The target was an Arm DNA-binding domain-containing protein from Acetobacteraceae.

Target sequence: MHPVEEAIPRISKRIIATLQPAEKDYIVSDDQVAGFALRVWPSGRMSYVVHYRSNGRFRRYTIGHHGPWTADKACDEAIKILAQRSGRAHPTPGRSFPSACGG

Starting minibinder sequence: SRRERIEREQDEFFARTFRKVVKKALDSGFTERSARRIANNIAVQVYYWATGDEDEGEERSLSPEATRSIDEVVDELIDLMFKLYREWRRRR

Predicted starting complex, target first:
């Protein structure tokens, strides 16, 4: 018996191909880098974003559009941005923050 | 201060949304790990809908009307995310 399949996968070209636009924009988070996500617009356009907390507020920074940016490049950029801008005032259980995007 | 109150209201809204989605995902057969990731996605998204859709966000207090409108949409987001997650499991 195989265990139940793991949670939301990391953002990849294959996963991106399954995404469908909706009436409102939505995000799909990355399994590896907390805060790294892909924003899907109703038009079908997609942007890589990073969410973080600064001065007690949630913030969103747009890295770039999917196409000119690849998932791997955007993930590496997200790690850099999170290292510079994360304003977490207290530890959060279950957090994941790799030094680079691997796997 | 006004900033501290707004921040507390925002934290409360995020936590409430997060807990609601975790429960729904667990009831739908997702693992706890998956449920937390789905809940984080939805809570972050609805938080930005309630406070504005900006890259470097402006501080904004949540209104009761905005909160109720967002609650109605949250179920649609939950359904969408469950659909996507099931699709991803089939594809590997």
């Amino acid at each position: 018996m195989h265990p139940v399949e793991e949670a939301i996968p990391r953002i990849s070209k294959r996963i991106i191909a399954t995404l469908q636009p909706a009436e409102k924009d939505y995000i799909v988070s990355d399994d590896q880098v907390a805060g790294f996500a892909l924003r899907v617009w109703p038009s079908g356009r997609m942007s890589y974003v990073v969410h973080y907390r600064s001065n007690g507020r949630f913030r969103r920074y747009t890295i770039g559009h999917h196409g000119p940016w690849t998932a791997d490049k955007a993930c590496d950029e997200a790690i850099k941005i999170l290292a510079q801008r994360s304003g977490r005032a207290h530890p959060t259980p279950g957090r994941s923050f790799p030094s680079a995007c691997g796997g | 201060s006004r900033r501290e109150r707004i921040e507390r209201e925002q934290d409360e809204f995020f936590a409430r949304t997060f807990r609601k989605v975790v429960k729904k995902a667990l009831d739908s057969g997702f693992t706890e790990r998956s449920a937390r990731r789905i809940a984080n996605n939805i809570a972050v998204q609805v938080y930005y809908w309630a406070t504005g859709d900006e890259d470097e966000g402006e501080e904004r207090s949540l209104s009761p009307e905005a909160t109720r409108s967002i609650d109605e949409v949250v179920d649609e987001l939950i359904d969408l995310m469950f659909k996507l997650y099931r699709e991803w499991r089939r594809r590997r």

All structures and outcomes described here were predicted computationally, and binding was never measured.

The first candidate carried Arg91Gln in helix 3 of the binder, where the arginine only grazed target Thr18. It scored about level with the starting design, which remained the running best. Glutamine brushed target Arg14 and Thr18, suggesting that this peripheral position had little need of a positive charge.

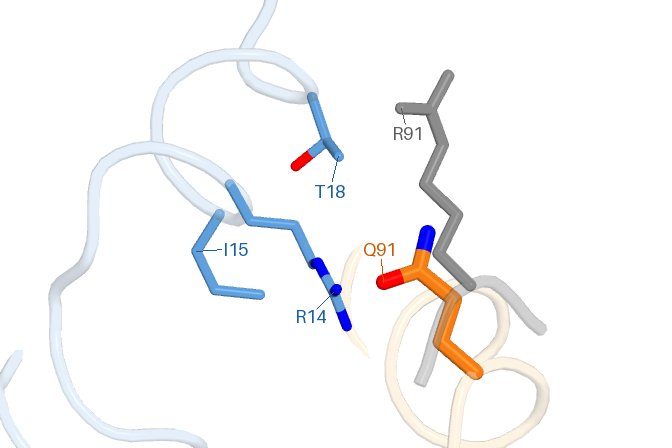
Arg91Gln beside target Arg14, Ile15 and Thr18, with the old side chain gray, the new one orange and target residues blue. Only one of the repeated predictions is pictured each time, with dashes for its possible hydrogen bonds; only those that persist from model to model count as bonds in the text.

Tyr85Lys, also in helix 3, replaced a ring that rested against target Ile8. The candidate scored below the running best. No reliable binding pose emerged, probably because a flexible, charged lysine was a poor substitute for an aromatic surface against the nonpolar isoleucine.

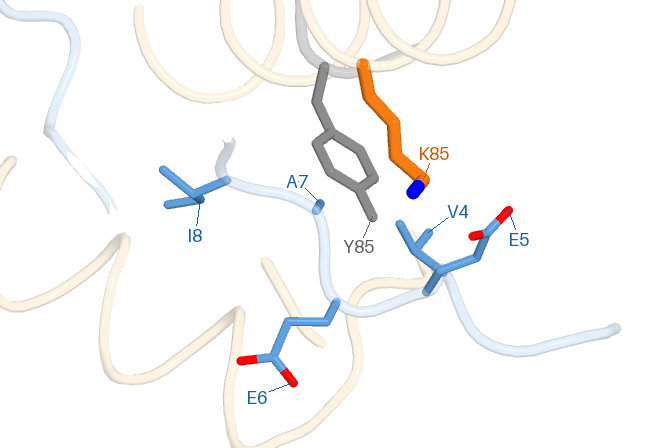
Tyr85Lys with target residues Val4 to Ile8.

Asp53Glu+Tyr85Lys paired the same substitution with a longer acid at binder loop position 53, where aspartate formed salt bridges with target Arg39 and Arg60. This combination also scored below the running best, and its placement on the target was uncertain. Tyr85Lys had done as much alone, so little could be learned about Asp53Glu.

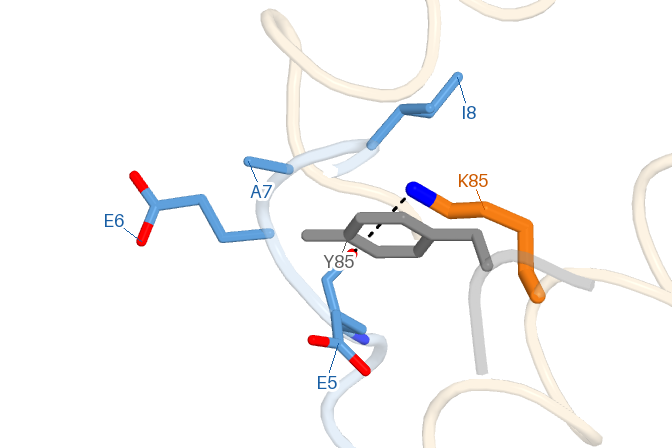
Tyr85Lys with target Glu5, Glu6, Ala7 and Ile8.

Ser34Glu lengthened a helix 2 side chain that made only glancing contact with target Glu6, Ala7 and Ile8. Scoring above the starting design, it became the running best. Glutamate lay against Glu6 and Ile8 and hydrogen-bonded to the Ala7 backbone, while binder Arg33 came to rest on Glu6 and binder Glu54 paired with target Arg60. The extra reach likely helped secure the target's N-terminal loop, outweighing contacts lost at binder Asn41 and Asp55.

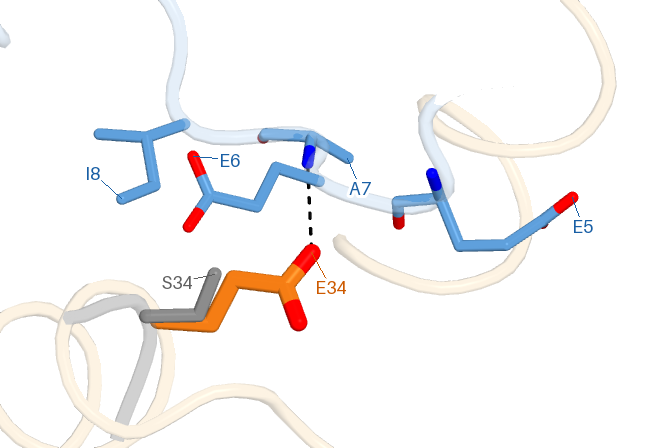
Ser34Glu with target Glu5, Glu6, Ala7 and Ile8.

The next candidate was Arg37Leu+Glu56Gln. In helix 2, Arg37 touched target Ile8, hydrogen-bonded to the Asp30 backbone and formed a salt bridge with Asp31; the binder's loop residue Glu56 hydrogen-bonded to target Thr62. The pair scored below the running best. Leucine kept only the Ile8 contact, glutamine merely skimmed target Arg60 and Tyr61, and binder Glu54 lost its salt bridges. An aliphatic side chain may have been ill suited to the acidic patch, although either mutation could have been responsible.

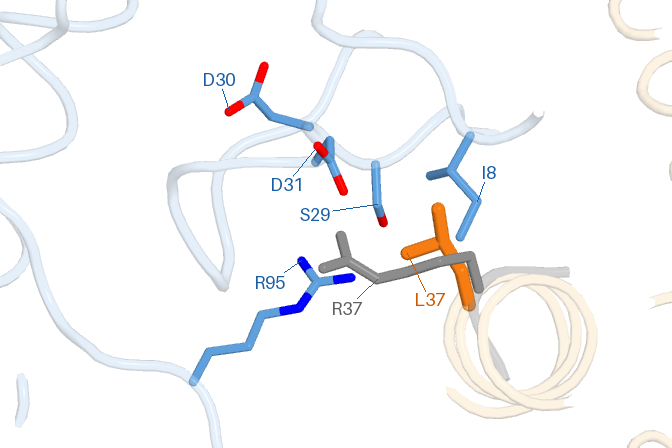
Arg37Leu with target Ile8, Ser29, Asp30, Asp31 and Arg95.

Arg37Ile+Arg60Asn changed that same arginine, with its contacts to target Ile8, Asp30 and Asp31, along with the binder's own Arg60, a loop residue with no consistent partner on the target. It scored far below the running best, and the model found no dependable pose. Isoleucine offered the aspartates no polar group, and its β-branch may have strained the helix, but a contribution from the loop mutation could not be excluded.

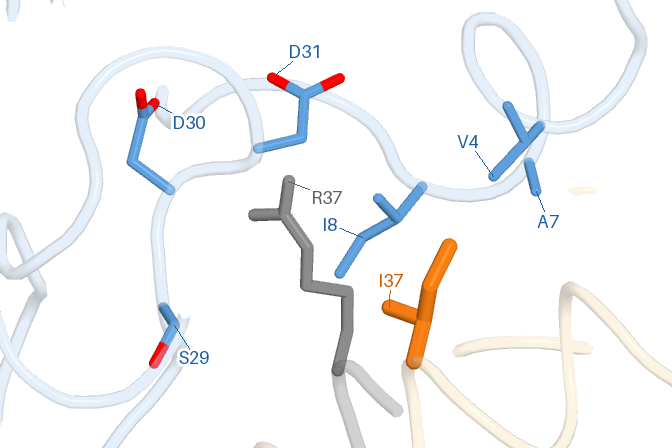
Arg37Ile with target Val4, Ala7, Ile8, Ser29, Asp30 and Asp31.

Leu84Val shortened a helix 3 residue nestled against target Leu19 and Tyr26. The resulting score fell below that of the running best. Valine still reached both partners, but elsewhere binder Arg33 lost its hold on target Glu6, and binder Glu34 its bond to the Ala7 backbone. The smaller side chain plausibly filled the hydrophobic patch less well and shifted how the binder sat.

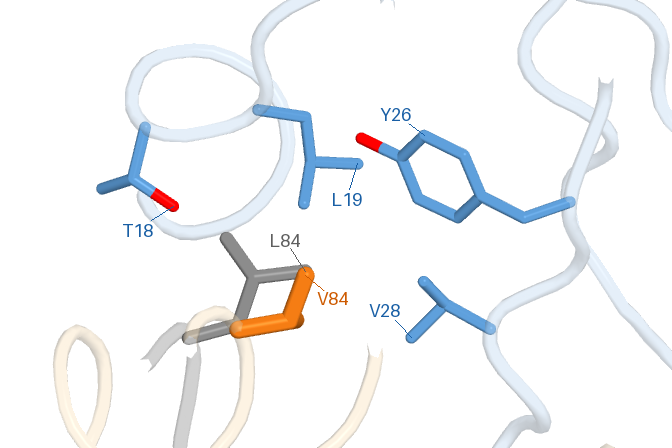
Leu84Val with target Thr18, Leu19, Tyr26 and Val28.

Phe18Trp+Glu56Asn altered a helix 1 residue with no persistent target contact and the loop glutamate bonded to target Thr62. The candidate scored on a par with the running best and was not retained. Tryptophan likewise stayed out of the interface, while asparagine leaned on target Tyr61 and Thr62 and hydrogen-bonded to the Thr62 backbone. One polar contact seemed to have stood in for another.

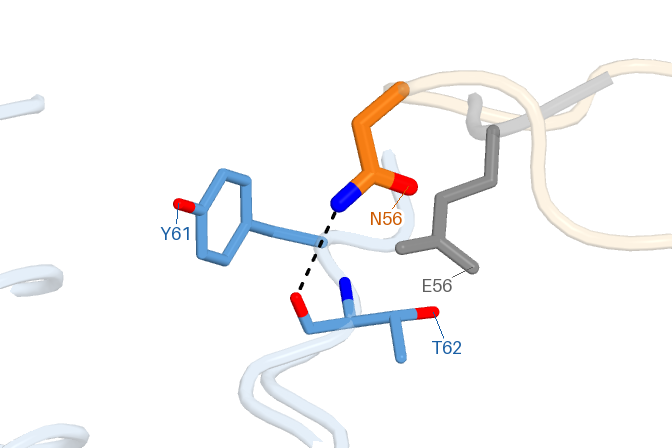
Glu56Asn with target Tyr61 and Thr62.

In Glu7Gln+Glu34Gly, the first mutation affected a helix 1 residue that just reached target Gly56, and the second removed the side chain engaging target Glu6, Ala7 and Ile8. This candidate scored below the running best. Gln7 remained marginal, near target Arg53 and Gly56, and Gly34 retained only a faint contact with Glu6. Given the earlier gain from Ser34Glu, the glycine was the likelier cause, and it would also be expected to weaken helix 2.

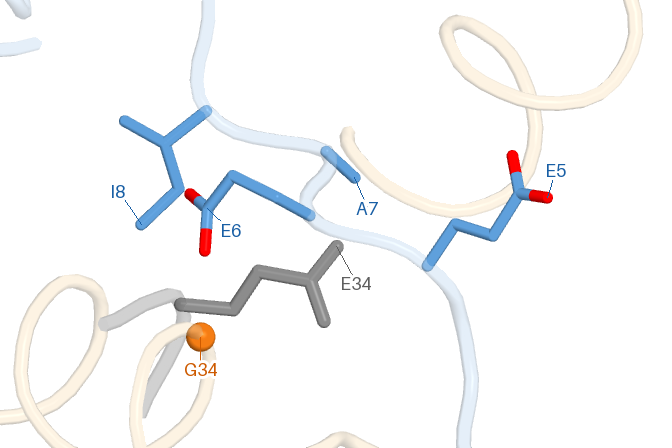
Glu34Gly with target Glu5, Glu6, Ala7 and Ile8.

Tyr48Phe+Leu80Ile made two conservative changes. In helix 2, Tyr48 lay against target His51, Phe58 and Arg60 and hydrogen-bonded to the backbone of Arg59 and Arg60; in helix 3, Leu80 rested on target Tyr26. The pair scored above the running best and replaced it. Phenylalanine gave up the hydrogen bonds but packed against all of those residues, while isoleucine added target Ala22, and binder Leu77 settled onto target Lys24 and Tyr26. Better nonpolar packing was a plausible explanation, though the two mutations were not separated.

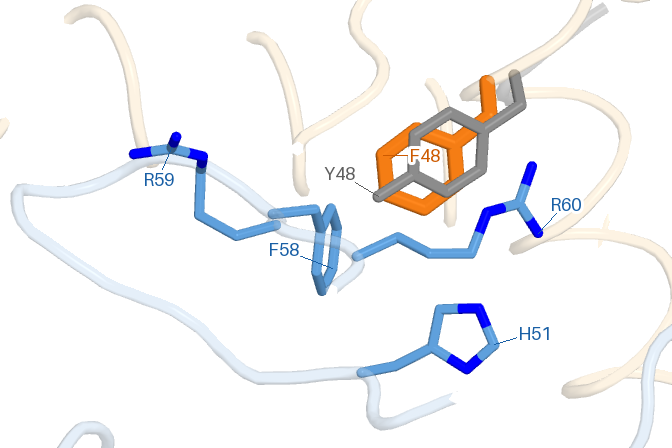
Tyr48Phe with target His51, Phe58, Arg59 and Arg60.

Phe14Tyr+Glu59Thr added a hydroxyl to the helix 1 ring touching target Phe58 and shortened a loop residue that grazed target Trp41. The score was essentially unchanged, so the running best stood. Tyrosine preserved the contact with Phe58, and threonine only brushed target Arg57. Either aromatic ring appeared adequate at position 14.

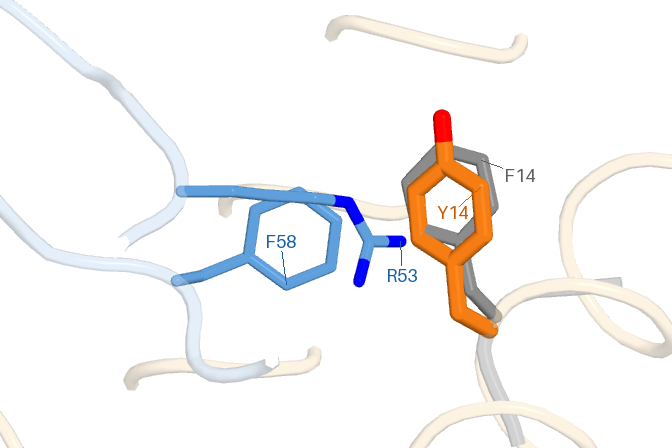
Phe14Tyr with target Arg53 and Phe58.

Asn41Ala+Arg91His came next. Asn41 in helix 2 sat against target Ile27 and hydrogen-bonded to Ser29, and Arg91 by now lay on target Thr18. The candidate scored below the running best. Alanine kept the Ile27 contact but could not bond to Ser29, histidine had no lasting partner, and binder Gln45 and Leu77 slipped off target Tyr26. Since position 91 had tolerated glutamine, the missing Ser29 bond was the more likely cause, though it was not isolated.

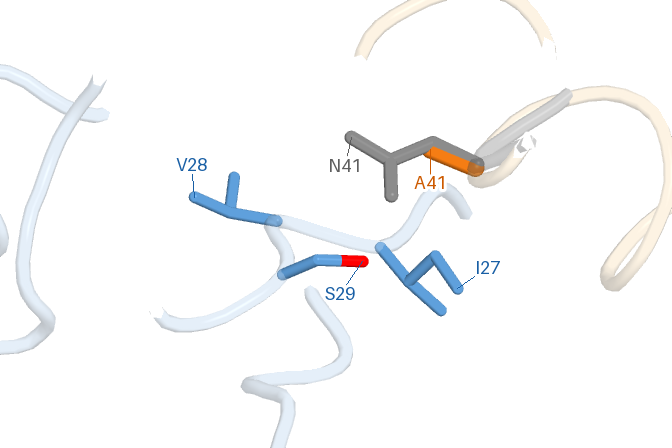
Asn41Ala with target Ile27, Val28 and Ser29.

Glu7Ala+Asn41Asp trimmed the helix 1 glutamate, then resting on target Arg53, and put an acid in place of the asparagine that contacted target Ile27 and Ser29. It scored above the running best, and both mutations were carried forward. Alanine lightly touched target Arg53 and Gly56, whereas aspartate stayed against Ile27 and hydrogen-bonded to both the side chain and backbone of Ser29. A carboxylate accepts hydrogen bonds through either oxygen, which may have suited this strand, but the alanine could also have contributed.

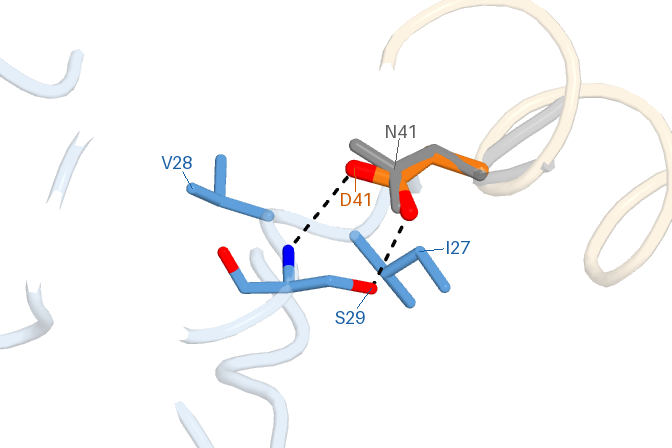
Asn41Asp with target Ile27, Val28 and Ser29.

Asn40Met+Gln45Phe changed two helix 2 residues. Asn40 scarcely reached target Ser29, while Gln45 hydrogen-bonded to target Asp25 and Arg60 and lay across Tyr26 and Ile27. Together they scored below the running best. Methionine found no regular contact, and phenylalanine spread over target Lys24 to Ile27 without any hydrogen bonds. The added nonpolar surface probably failed to compensate for leaving charged target groups without their partner.

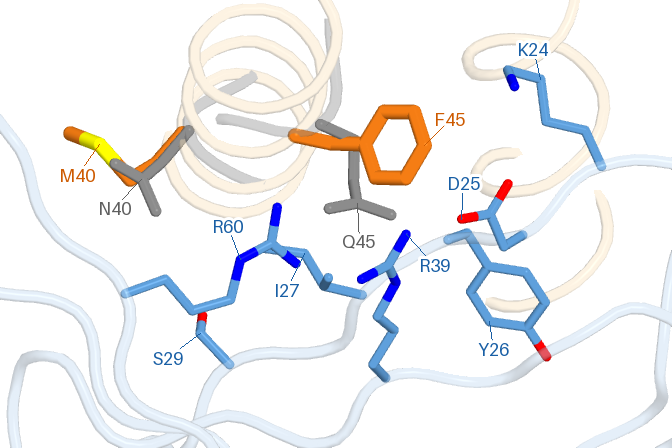
Gln45Phe and Asn40Met with target Lys24 to Ile27, Ser29, Arg39 and Arg60.

Glu58Asp+Ile80Glu shortened a loop acid that had no stable target contact and placed a charge where isoleucine met target Ala22 and Tyr26. The score dropped below the running best. Asp58 gained a salt bridge with target Arg45 and a hydrogen bond to His65, but Glu80 kept only Ala22, and several helix 1 contacts disappeared. The cost of a carboxylate on the hydrophobic patch may have exceeded any gain in the loop.

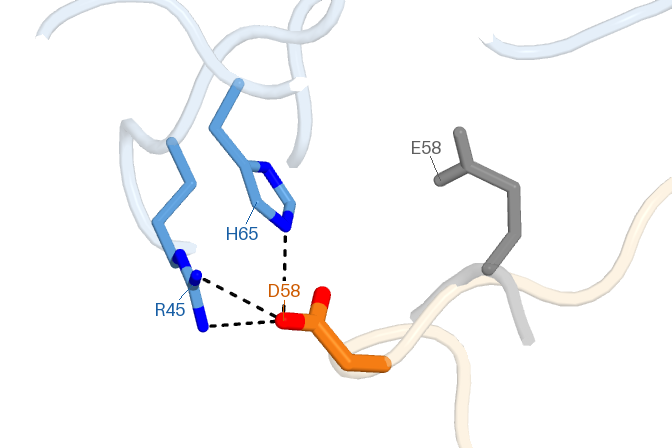
Glu58Asp with target Arg45 and His65, the old binder being superimposed on the new pose.

Arg33Phe+Arg37Tyr exchanged two helix 2 arginines for aromatic residues. Both touched target Ile8 and formed salt bridges with Asp31, and Arg33 also paired with target Glu6. The candidate scored about the same as the running best, which was kept. Phenylalanine only skirted target Glu5, Glu6 and Ile8, while tyrosine rested on Ile8. The salt bridges were thus apparently dispensable in this setting, and the contacts did not explain why tyrosine was tolerated when the leucine and isoleucine candidates had scored lower.

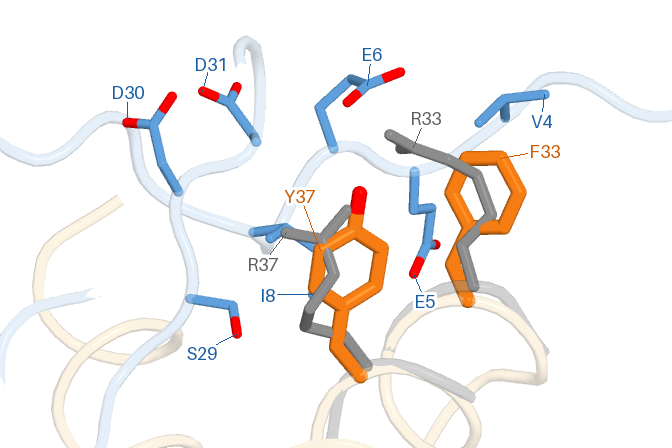
Arg37Tyr and Arg33Phe with target Val4, Glu5, Glu6, Ile8, Ser29, Asp30 and Asp31.

Phe14Leu+Leu77Arg removed the helix 1 ring that met target Phe58 and the helix 3 leucine lying on target Lys24 and Tyr26. It scored below the running best. Leu14 no longer held a target contact, and Arg77 traded its packing for a hydrogen bond to the target Asp25 backbone. Both mutations gave up nonpolar contact, and either could have accounted for the decline.

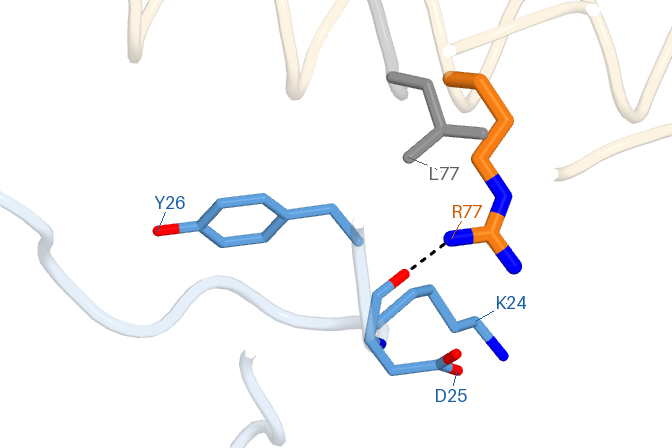
Leu77Arg with target Lys24, Asp25 and Tyr26.

Tyr47Val+Arg92Gln reduced a helix 2 residue that leaned on target Phe58 and neutralized the C-terminal arginine, which touched target Glu6 and Ala7 and hydrogen-bonded to the Glu6 backbone. This candidate scored above the running best and took its place. Valine still met Phe58, glutamine made no sustained contact, and binder Ala7 came to lie against target Arg57. The smaller residue at 47 may have let helix 1 reseat, but the contacts gave no clear explanation and neither mutation was tried alone.

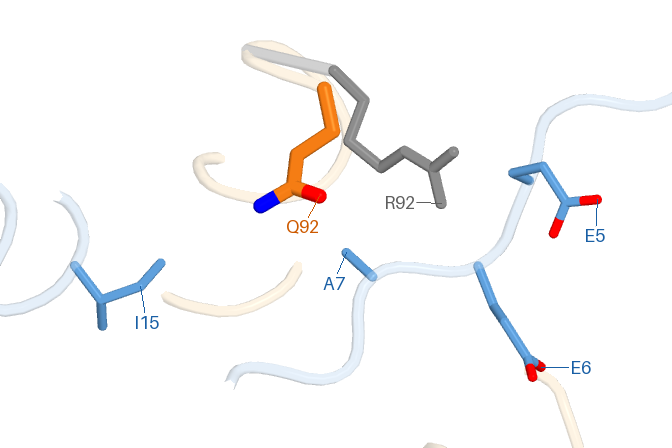
Arg92Gln with target Glu5, Glu6, Ala7 and Ile15.

The best design overall carried Glu7Ala+Ser34Glu+Asn41Asp+Tyr47Val+Tyr48Phe+Leu80Ile+Arg92Gln. It scored far above the starting design, and its interface was predicted with confidence.

Final sequence: SRRERIAREQDEFFARTFRKVVKKALDSGFTEREARRIANDIAVQVVFWATGDEDEGEERSLSPEATRSIDEVVDELIDIMFKLYREWRRRQ

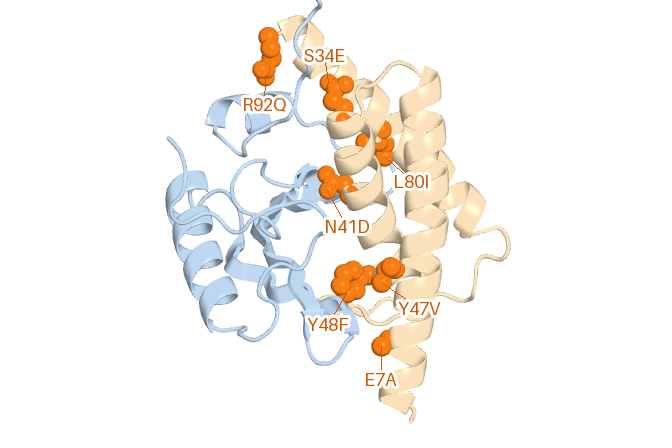
The final complex, with the target pale blue, the binder pale orange and side chains differing from the start as orange spheres.

Overall, the predictions favored nonpolar packing supported by a few well-placed hydrogen bonds. Target Phe58 and its neighbors were best served by an aromatic residue at binder position 14, valine at 47 and phenylalanine at 48. The patch around target Leu19, Ala22 and Tyr26 suited leucine at 77, isoleucine at 80 and leucine at 84. The target's N-terminal loop favored a long hydrogen-bond acceptor at 34, the only gain traced to a single mutation, and tyrosine over lysine at 85. Binder Trp88 covered target Pro9, Ile15, Thr18 and Val28 but was never varied. Among polar contacts, the predictions favored aspartate at 41 facing target Ser29 and glutamine at 45 facing target Asp25 and Arg60.

The changes to avoid were a charge at binder positions 77, 80 or 85, a shorter side chain at 84, leucine at 14, glycine at 34, aliphatic residues at 37, and loss of hydrogen bonding at 41 or 45. Only those at 84 and 85 were tested singly, so the other predicted penalties remained tentative.